Student: The target is a hypervirulence associated protein TUDOR domain-containing protein from Bdellovibrionales.

Target sequence: MAHFRKNSKVEWSWAGSTVHGVVVDVFKESVTKTIKGKKITRHGSDEKPAYLVESDKGNQALKLETELRKSSVKAESKNGPKMFR

Starting nanobody, numbered sequentially: QVQLVETGGGSVQAGDSLTLSCAASERIYNIRQVGWYRQVPGKEREPVAALSVSSGSTNYADSVEGRFTISRDNAKNTMYLRMSSLKPEDTAVYYCAANLRKDDYIRYKYWGQGTQVTVSS

Folding the sequences together gives this model.
């Protein structure tokens, strides 16, 4: 049973900092993705899935269940998303 | 390529409520942000509402704040605009729009064809 699903708010460590983002996809098997030109493999399973995650700045990573935490960060600004013309 | 199709438009009386739906083609799980726009003939298309997929935060035009609610069903590739306390001034063609996570954050790239909403006094 996966703790997270698509669009779950999550956080993880990157370069010594806590990064906030969302789950983009869930894999209950081994998965390989090319991220910034580099192949990254994670071995997901039904009990411990792998996740493709995307930070608020748009950076992607593959993470195992054990590398993610639920994020309780509120909306990023009081103005909300941009309302493009 | 993402395709968006609006439904739910129609003619209603002032004070009524109406919910618009926007169905996306398959594999819209990479959406960064969704929005609703409206256009009255002879005027520029104007933004009505926006929803950030990653944060769940929303934004609204002043003219609709408190009356309209944008939402998305996480289990479906469908967006909604719930419009309440409708006024004749809300009469317009309504468009849904979307941007993907890999797109530039300067405009919506994908647009629906629009659905007419007419509010009579």
């Amino acid at each position: 049973m996966a703790h997270f699903r698509k669009n779950s708010k999550v956080e993880w460590s990157w370069a010594g900092s806590t990064v906030h983002g969302v789950v983009v996809d869930v894999f209950k098997e081994s998965v390989t993705k090319t991220i910034k030109g580099k192949k990254i493999t994670r071995h997901g399973s039904d009990e411990k899935p792998a996740y493709l995650v995307e930070s608020d700045k748009g950076n992607q990573a593959l993470k195992l269940e054990t590398e993610l935490r639920k994020s309780s960060v509120k909306a990023e600004s009081k103005n909300g998303p941009k309302m493009f013309r | 390529q993402v395709q968006l199709v609006e439904t739910g438009g129609g003619s209603v009386q002032a004070g009524d409520s109406l919910t618009l739906s926007c169905a996306a083609s398959e594999r819209i799980y990479n959406i960064r942000q969704v929005g609703w726009y409206r256009q009255v003939p002879g005027k520029e298309r104007e933004p009505v509402a926006a929803l950030s997929v990653s944060s769940g935060s929303t934004n609204y035009a002043d003219s609709v704040e408190g009356r309209f609610t944008i939402s998305r069903d996480n289990a479906k590739n469908t967006m909604y605009l719930r419009m309440s306390s409708l006024k004749p001034e809300d009469t317009a063609v309504y468009y849904c729009a979307a941007n993907l996570r890999k797109d530039d954050y300067i405009r919506y790239k994908y647009w629906g064809q629009g659905t007419q909403v007419t509010v009579s006094s």

Tutor: All structures and outcomes here come from a prediction model, and real binding may differ.

Student: How does changing the binder's glycine 56 to tryptophan and arginine 101 to tyrosine alter the interaction?

Tutor: The predicted interaction is diminished. Gly56 has no stable contact, and Arg101 grazes the target's Asn7, Val22, Val24 and Glu54. The variant cannot be placed confidently, so the cause is unclear.

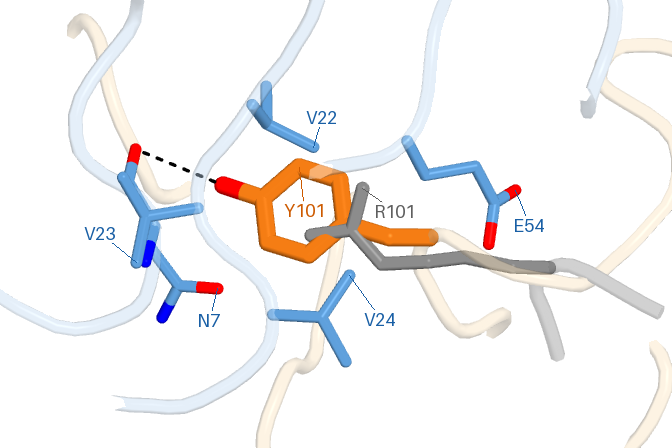
Arginine 101 to tyrosine near target Asn7, Val22, Val24 and Glu54, with the old side chain gray, the new orange and the target blue. These views use one predicted model apiece and draw its polar contacts as dashes; the discussion ignores those that don't recur across predictions.

Student: How does binding shift with valine 53 to glycine and serine 55 to glycine?

Tutor: Predicted binding shifts downward. Val53 only brushes target Asn7, but Ser55 hydrogen-bonds to target Glu76. No reliable pose emerges, perhaps because the glycines remove that hydroxyl and loosen CDR2.

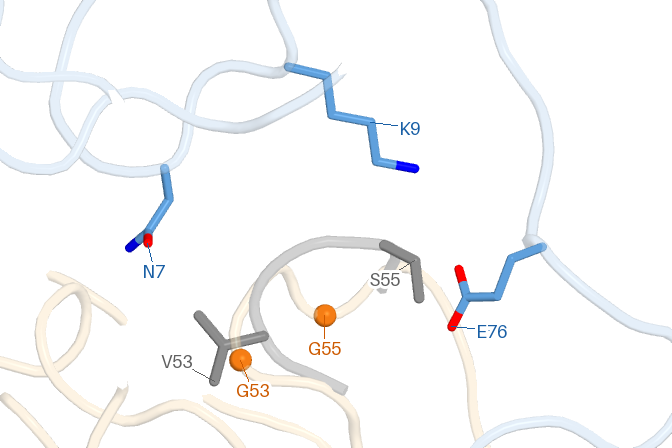
Valine 53 and serine 55 to glycine, overlaid near target Asn7, Lys9 and Glu76.

Student: Do serine 57 to alanine and arginine 101 to valine compromise binding?

Tutor: Yes, in the model. Ser57 lies at the fringe of target Glu76, Gly80 and Pro81, and Arg101 is also peripheral. Such light contacts don't explain why the variant's placement becomes uncertain.

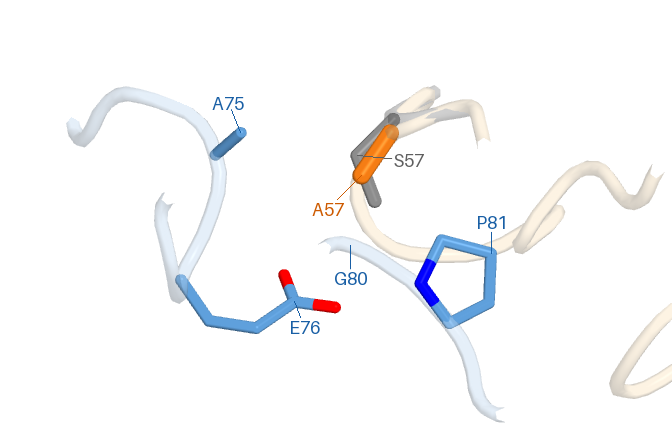
Serine 57 to alanine, overlaid near target Glu76, Gly80 and Pro81.

Student: Does the binder gain or lose affinity with serine 57 to tryptophan and isoleucine 106 to valine?

Tutor: It loses predicted affinity. Ile106 only skims target Phe84, while tryptophan adds considerable bulk near target Pro81. Crowding is possible, but there is no dependable pose to confirm it.

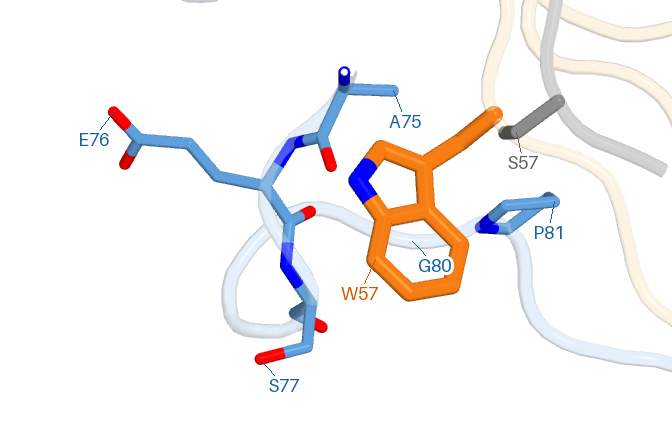
Serine 57 to tryptophan near target Glu76, Gly80 and Pro81.

Student: What do tyrosine 105 to aspartate and isoleucine 106 to proline do to the interaction?

Tutor: They weaken the modelled interaction. Tyr105, in CDR3, rests against target Lys82 and Phe84 and hydrogen-bonds to the Lys82 backbone. Aspartate lacks that aromatic surface and proline restricts the loop; either might explain why no clear pose remains.

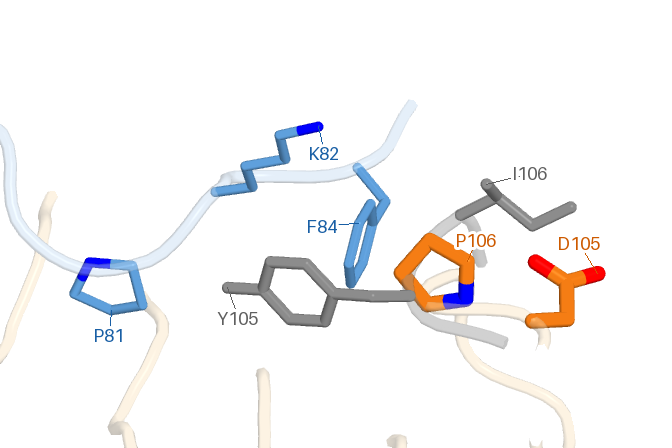
Tyrosine 105 to aspartate and isoleucine 106 to proline, overlaid near target Lys82 and Phe84.

Student: Which way does binding move with leucine 51 to tyrosine and serine 54 to alanine?

Tutor: Downward, by prediction. Leu51 is marginally in touch with target Pro81, and Ser54 with target Lys9 and Val22. The variant's position is unresolved, and these contacts offer little explanation.

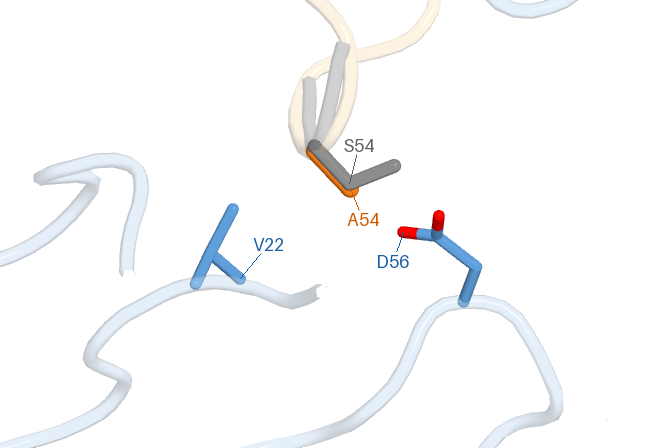
Serine 54 to alanine, overlaid near target Val22 and Asp56.

Student: Is binding compromised by tyrosine 29 to arginine and tyrosine 105 to isoleucine?

Tutor: Yes, it is expected to suffer. Tyr29 makes no lasting contact, so suspicion falls on position 105, where isoleucine offers neither a ring for target Phe84 nor a hydroxyl. With two substitutions and no trustworthy pose, that remains an inference.

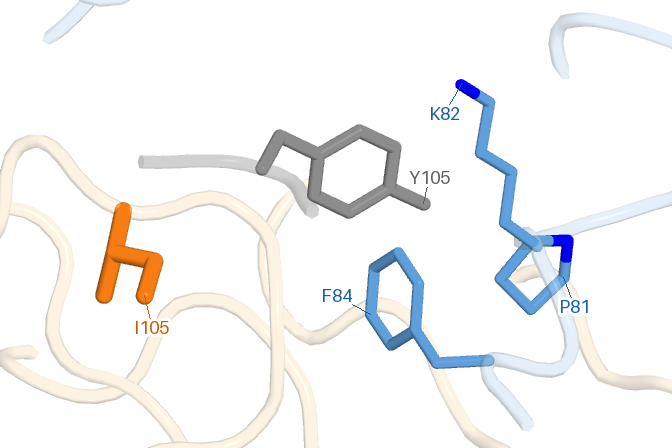
Tyrosine 105 to isoleucine, overlaid near target Lys82 and Phe84.

Student: Is affinity gained or lost with alanine 50 to tryptophan and serine 55 to tryptophan?

Tutor: Predicted affinity is lost. Little Ala50 sits against target Pro81, and Ser55 bonds to target Glu76. Two large rings may not fit there, and the model finds no convincing arrangement.

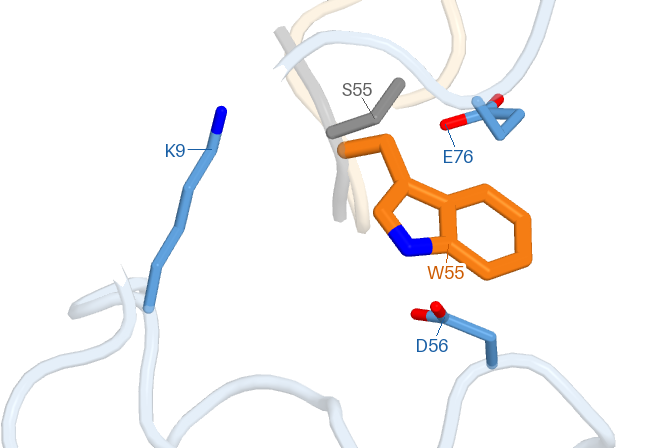
Serine 55 to tryptophan, overlaid near target Lys9, Asp56 and Glu76.

Student: How do glutamine 33 to arginine and serine 54 to glycine affect the interaction?

Tutor: The computed interaction is diminished. Gln33, in CDR1, leans on target Pro81 and hydrogen-bonds to the target's Lys82 backbone. Longer, charged arginine may not reproduce that fit, though the pose is uncertain and Gly54 could contribute.

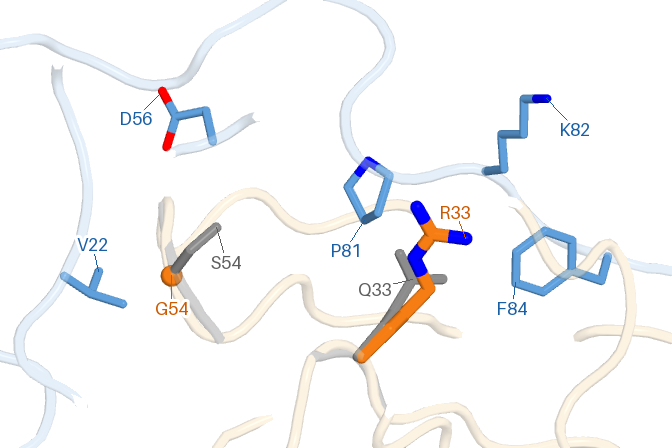
Glutamine 33 to arginine and serine 54 to glycine, overlaid near target Val22, Pro81 and Lys82.

Student: And how does binding shift with glutamine 33 to glutamate and tyrosine 105 to glutamine?

Tutor: The prediction shifts downward, again without a settled pose. Both original residues grip the target's Lys82 backbone. Glutamate loses the amide's hydrogen-bond donor and glutamine lacks tyrosine's ring, so both holds may be disturbed.

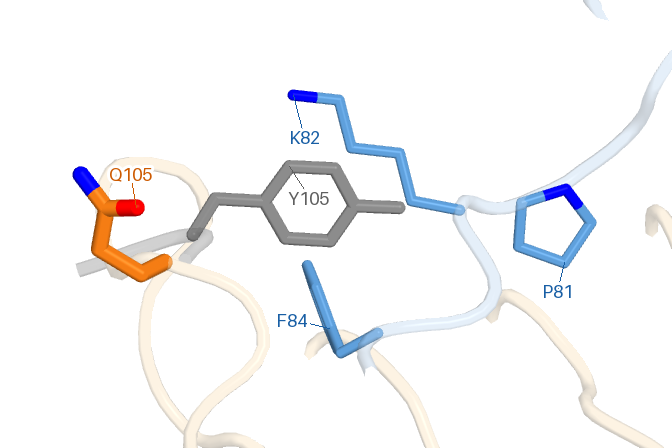
Tyrosine 105 to glutamine, overlaid near target Lys82 and Phe84.

Student: Do arginine 32 to histidine and arginine 101 to phenylalanine compromise binding?

Tutor: Yes, according to the model. Both arginines lightly touch target Glu54, so removing their charges may cost some attraction. The variant cannot be positioned well enough to tell.

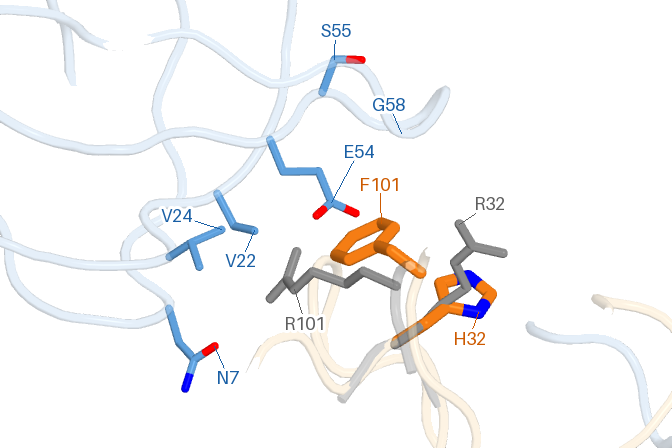
Arginine 32 to histidine and arginine 101 to phenylalanine, overlaid near target Val24 and Glu54.

Student: Does affinity rise or fall with tyrosine 29 to serine and serine 52 to leucine?

Tutor: Predicted affinity rises greatly, and this variant becomes the current lead. Ser52 lay against target Pro81; Leu52 also reaches target Glu54, Asp56 and Gly58. Position 29 has no stable contact either way, so leucine's larger nonpolar surface is the likelier cause, although it isn't isolated.

The pose also moves. Binder Arg32 gains a hydrogen bond to the target's Gly58 backbone, binder Ser54 gains one to target Glu54, and binder Glu44 forms a salt bridge with target Arg85. Binder Ala50 and Ser55 let go of target Pro81 and Glu76, respectively.

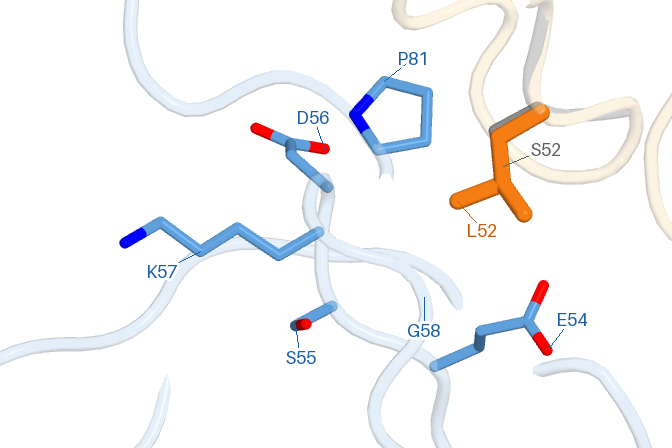
Serine 52 to leucine near target Glu54, Asp56, Gly58 and Pro81, with the old binder overlaid on the new pose.

Student: How do serine 54 to isoleucine and threonine 58 to valine alter that lead's interaction?

Tutor: The predicted interaction is enhanced, so both carry forward into the current lead. Position 54 trades its hydrogen bond to target Glu54 for packing against target Val24, and binder Ser55 now meets target Val22. Val58, like the threonine, only grazes target Ser77, Gly80 and Pro81. Covering the target's nonpolar valines plausibly outweighs the losses, which include binder Glu44's salt bridge and Tyr105's bond to the target's Lys82 backbone.

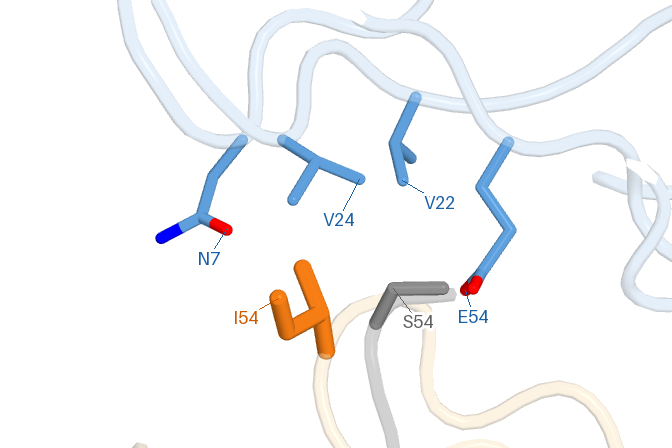
Serine 54 to isoleucine near target Val22, Val24 and Glu54.

Student: Where does binding go with leucine 52 to isoleucine and isoleucine 106 to valine?

Tutor: Sharply downward in the model, with no credible pose. Isoleucine branches closer to the backbone than leucine and may fit poorly between target Asp56 and Pro81. However, Val106 also appeared in an earlier setback.

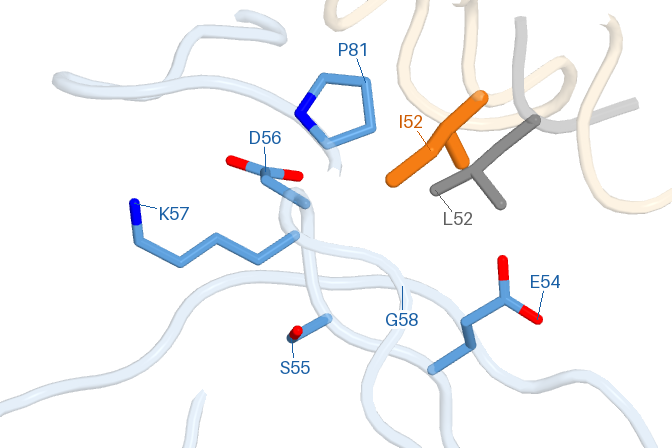
Leucine 52 to isoleucine near target Glu54, Asp56, Gly58 and Pro81.

Student: Do leucine 52 to tyrosine and serine 55 to glycine compromise the current lead?

Tutor: Yes, predicted binding suffers severely. Tyrosine may be too large for leucine's niche, and glycine removes the side chain beside target Val22. The uncertain placement leaves these explanations unseparated.

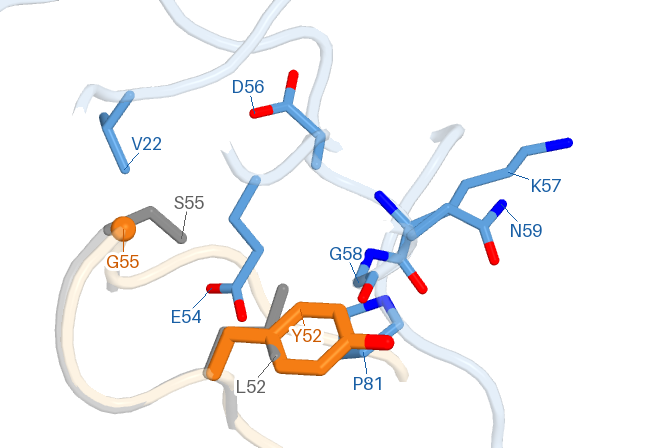
Leucine 52 to tyrosine and serine 55 to glycine, overlaid near target Val22, Asp56 and Pro81.

Student: Do serine 57 to alanine and tyrosine 108 to histidine gain or lose affinity?

Tutor: They lose predicted affinity. In the current lead, Ser57 nestles against target Asp56 and hydrogen-bonds to its backbone; alanine hardly reaches it. Tyr108 lies against target Phe84, whereas histidine holds no stable contact. Binder Gln33 also slips off target Pro81, and Tyr105 off target Lys57 and Gly58. New packing by binder Ala50 on target Pro81 and Arg107 on target Phe84 apparently cannot compensate.

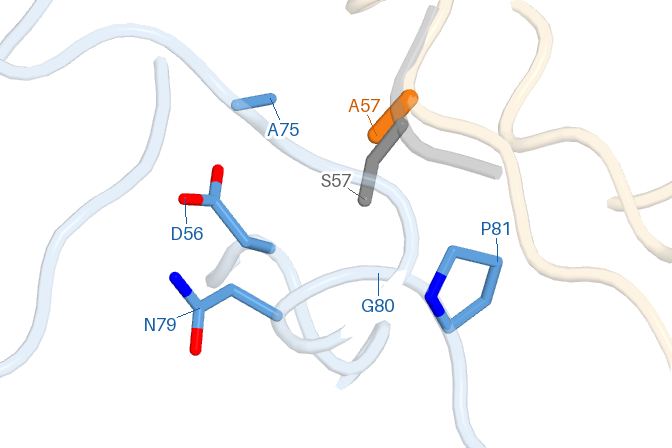
Serine 57 to alanine near target Asp56, Gly80 and Pro81.

Student: How do tyrosine 105 to isoleucine and isoleucine 106 to tyrosine change the interaction?

Tutor: The computed interaction is greatly diminished. Tyr105 spans target Gly58, Lys82 and Phe84 and hydrogen-bonds to the target's Lys57 backbone. Ile105 instead meets target Gln60, Tyr106 turns to target Lys36, and binder Gln33 picks up target Phe84. Moving the ring along by one residue seems not to replace its bridging role.

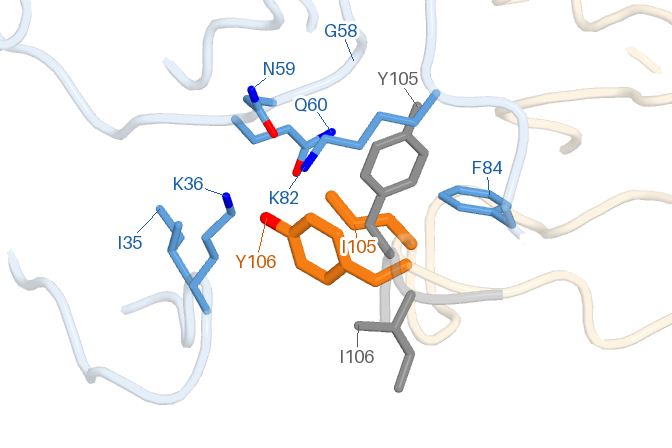
Tyrosine 105 to isoleucine and isoleucine 106 to tyrosine near target Lys36, Gln60 and Phe84.

Student: How does binding shift with arginine 101 to asparagine and tyrosine 105 to tryptophan?

Tutor: Predicted binding shifts steeply downward. Arg101 now forms a salt bridge with target Asp25, which neutral asparagine cannot. Tryptophan is aromatic but bulkier, and lacks tyrosine's hydroxyl. Either could account for the absence of a well-defined pose.

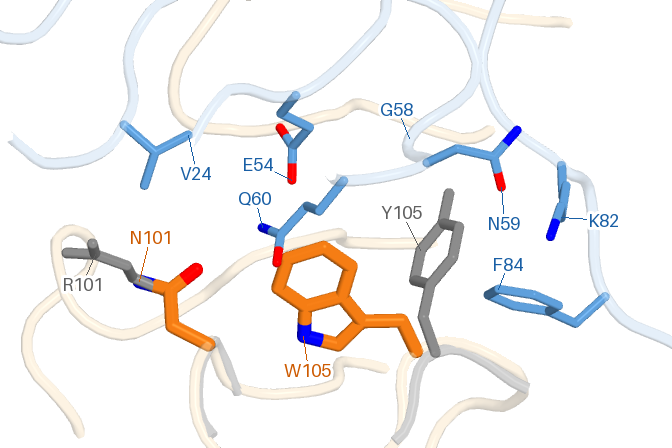
Arginine 101 to asparagine and tyrosine 105 to tryptophan, overlaid near target Val24, Gly58 and Phe84.

Student: Which design is best overall?

Tutor: The one carrying tyrosine 29 to serine, serine 52 to leucine, serine 54 to isoleucine and threonine 58 to valine. It is predicted to bind far better than the start, with moderate confidence in its interface.

Its sequence: QVQLVETGGGSVQAGDSLTLSCAASERISNIRQVGWYRQVPGKEREPVAALLVISGSVNYADSVEGRFTISRDNAKNTMYLRMSSLKPEDTAVYYCAANLRKDDYIRYKYWGQGTQVTVSS

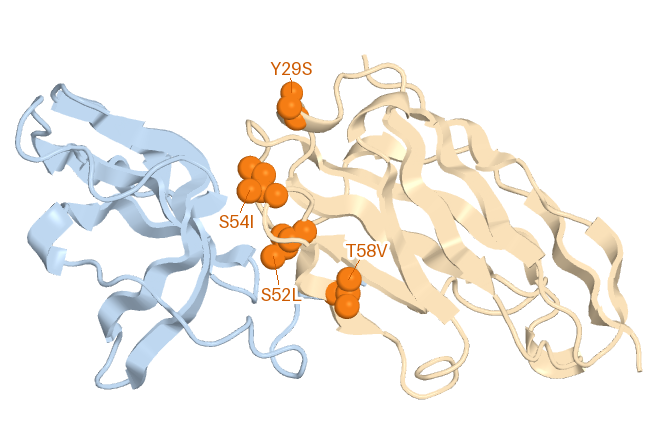
The final complex, with the target pale blue, the binder pale orange and substituted side chains as orange spheres.

Student: What does this target want from a binder?

Tutor: The predictions favor a close hold on its Pro81 to Phe84 stretch. Binder Gln33, Tyr37 and Asn59 hydrogen-bond to that backbone, Pro47 and Ala50 cover target Met83, and tyrosines 37, 105 and 108 surround target Phe84.

In the binder's CDR2, they favor leucine at 52 to link target Pro81 with the Asp56 loop, nonpolar isoleucine at 54 against target Val24, and small serines at 55 and 57 beside target Val22 and Asp56. Binder arginines 32 and 101 supply positive charges for target Glu54 and Asp25.

They disfavor glycines or bulky aromatics in CDR2, and replacing Gln33, Leu52, Arg101 or Tyr105. Because every substitution came paired with another, each single-position preference remains an inference.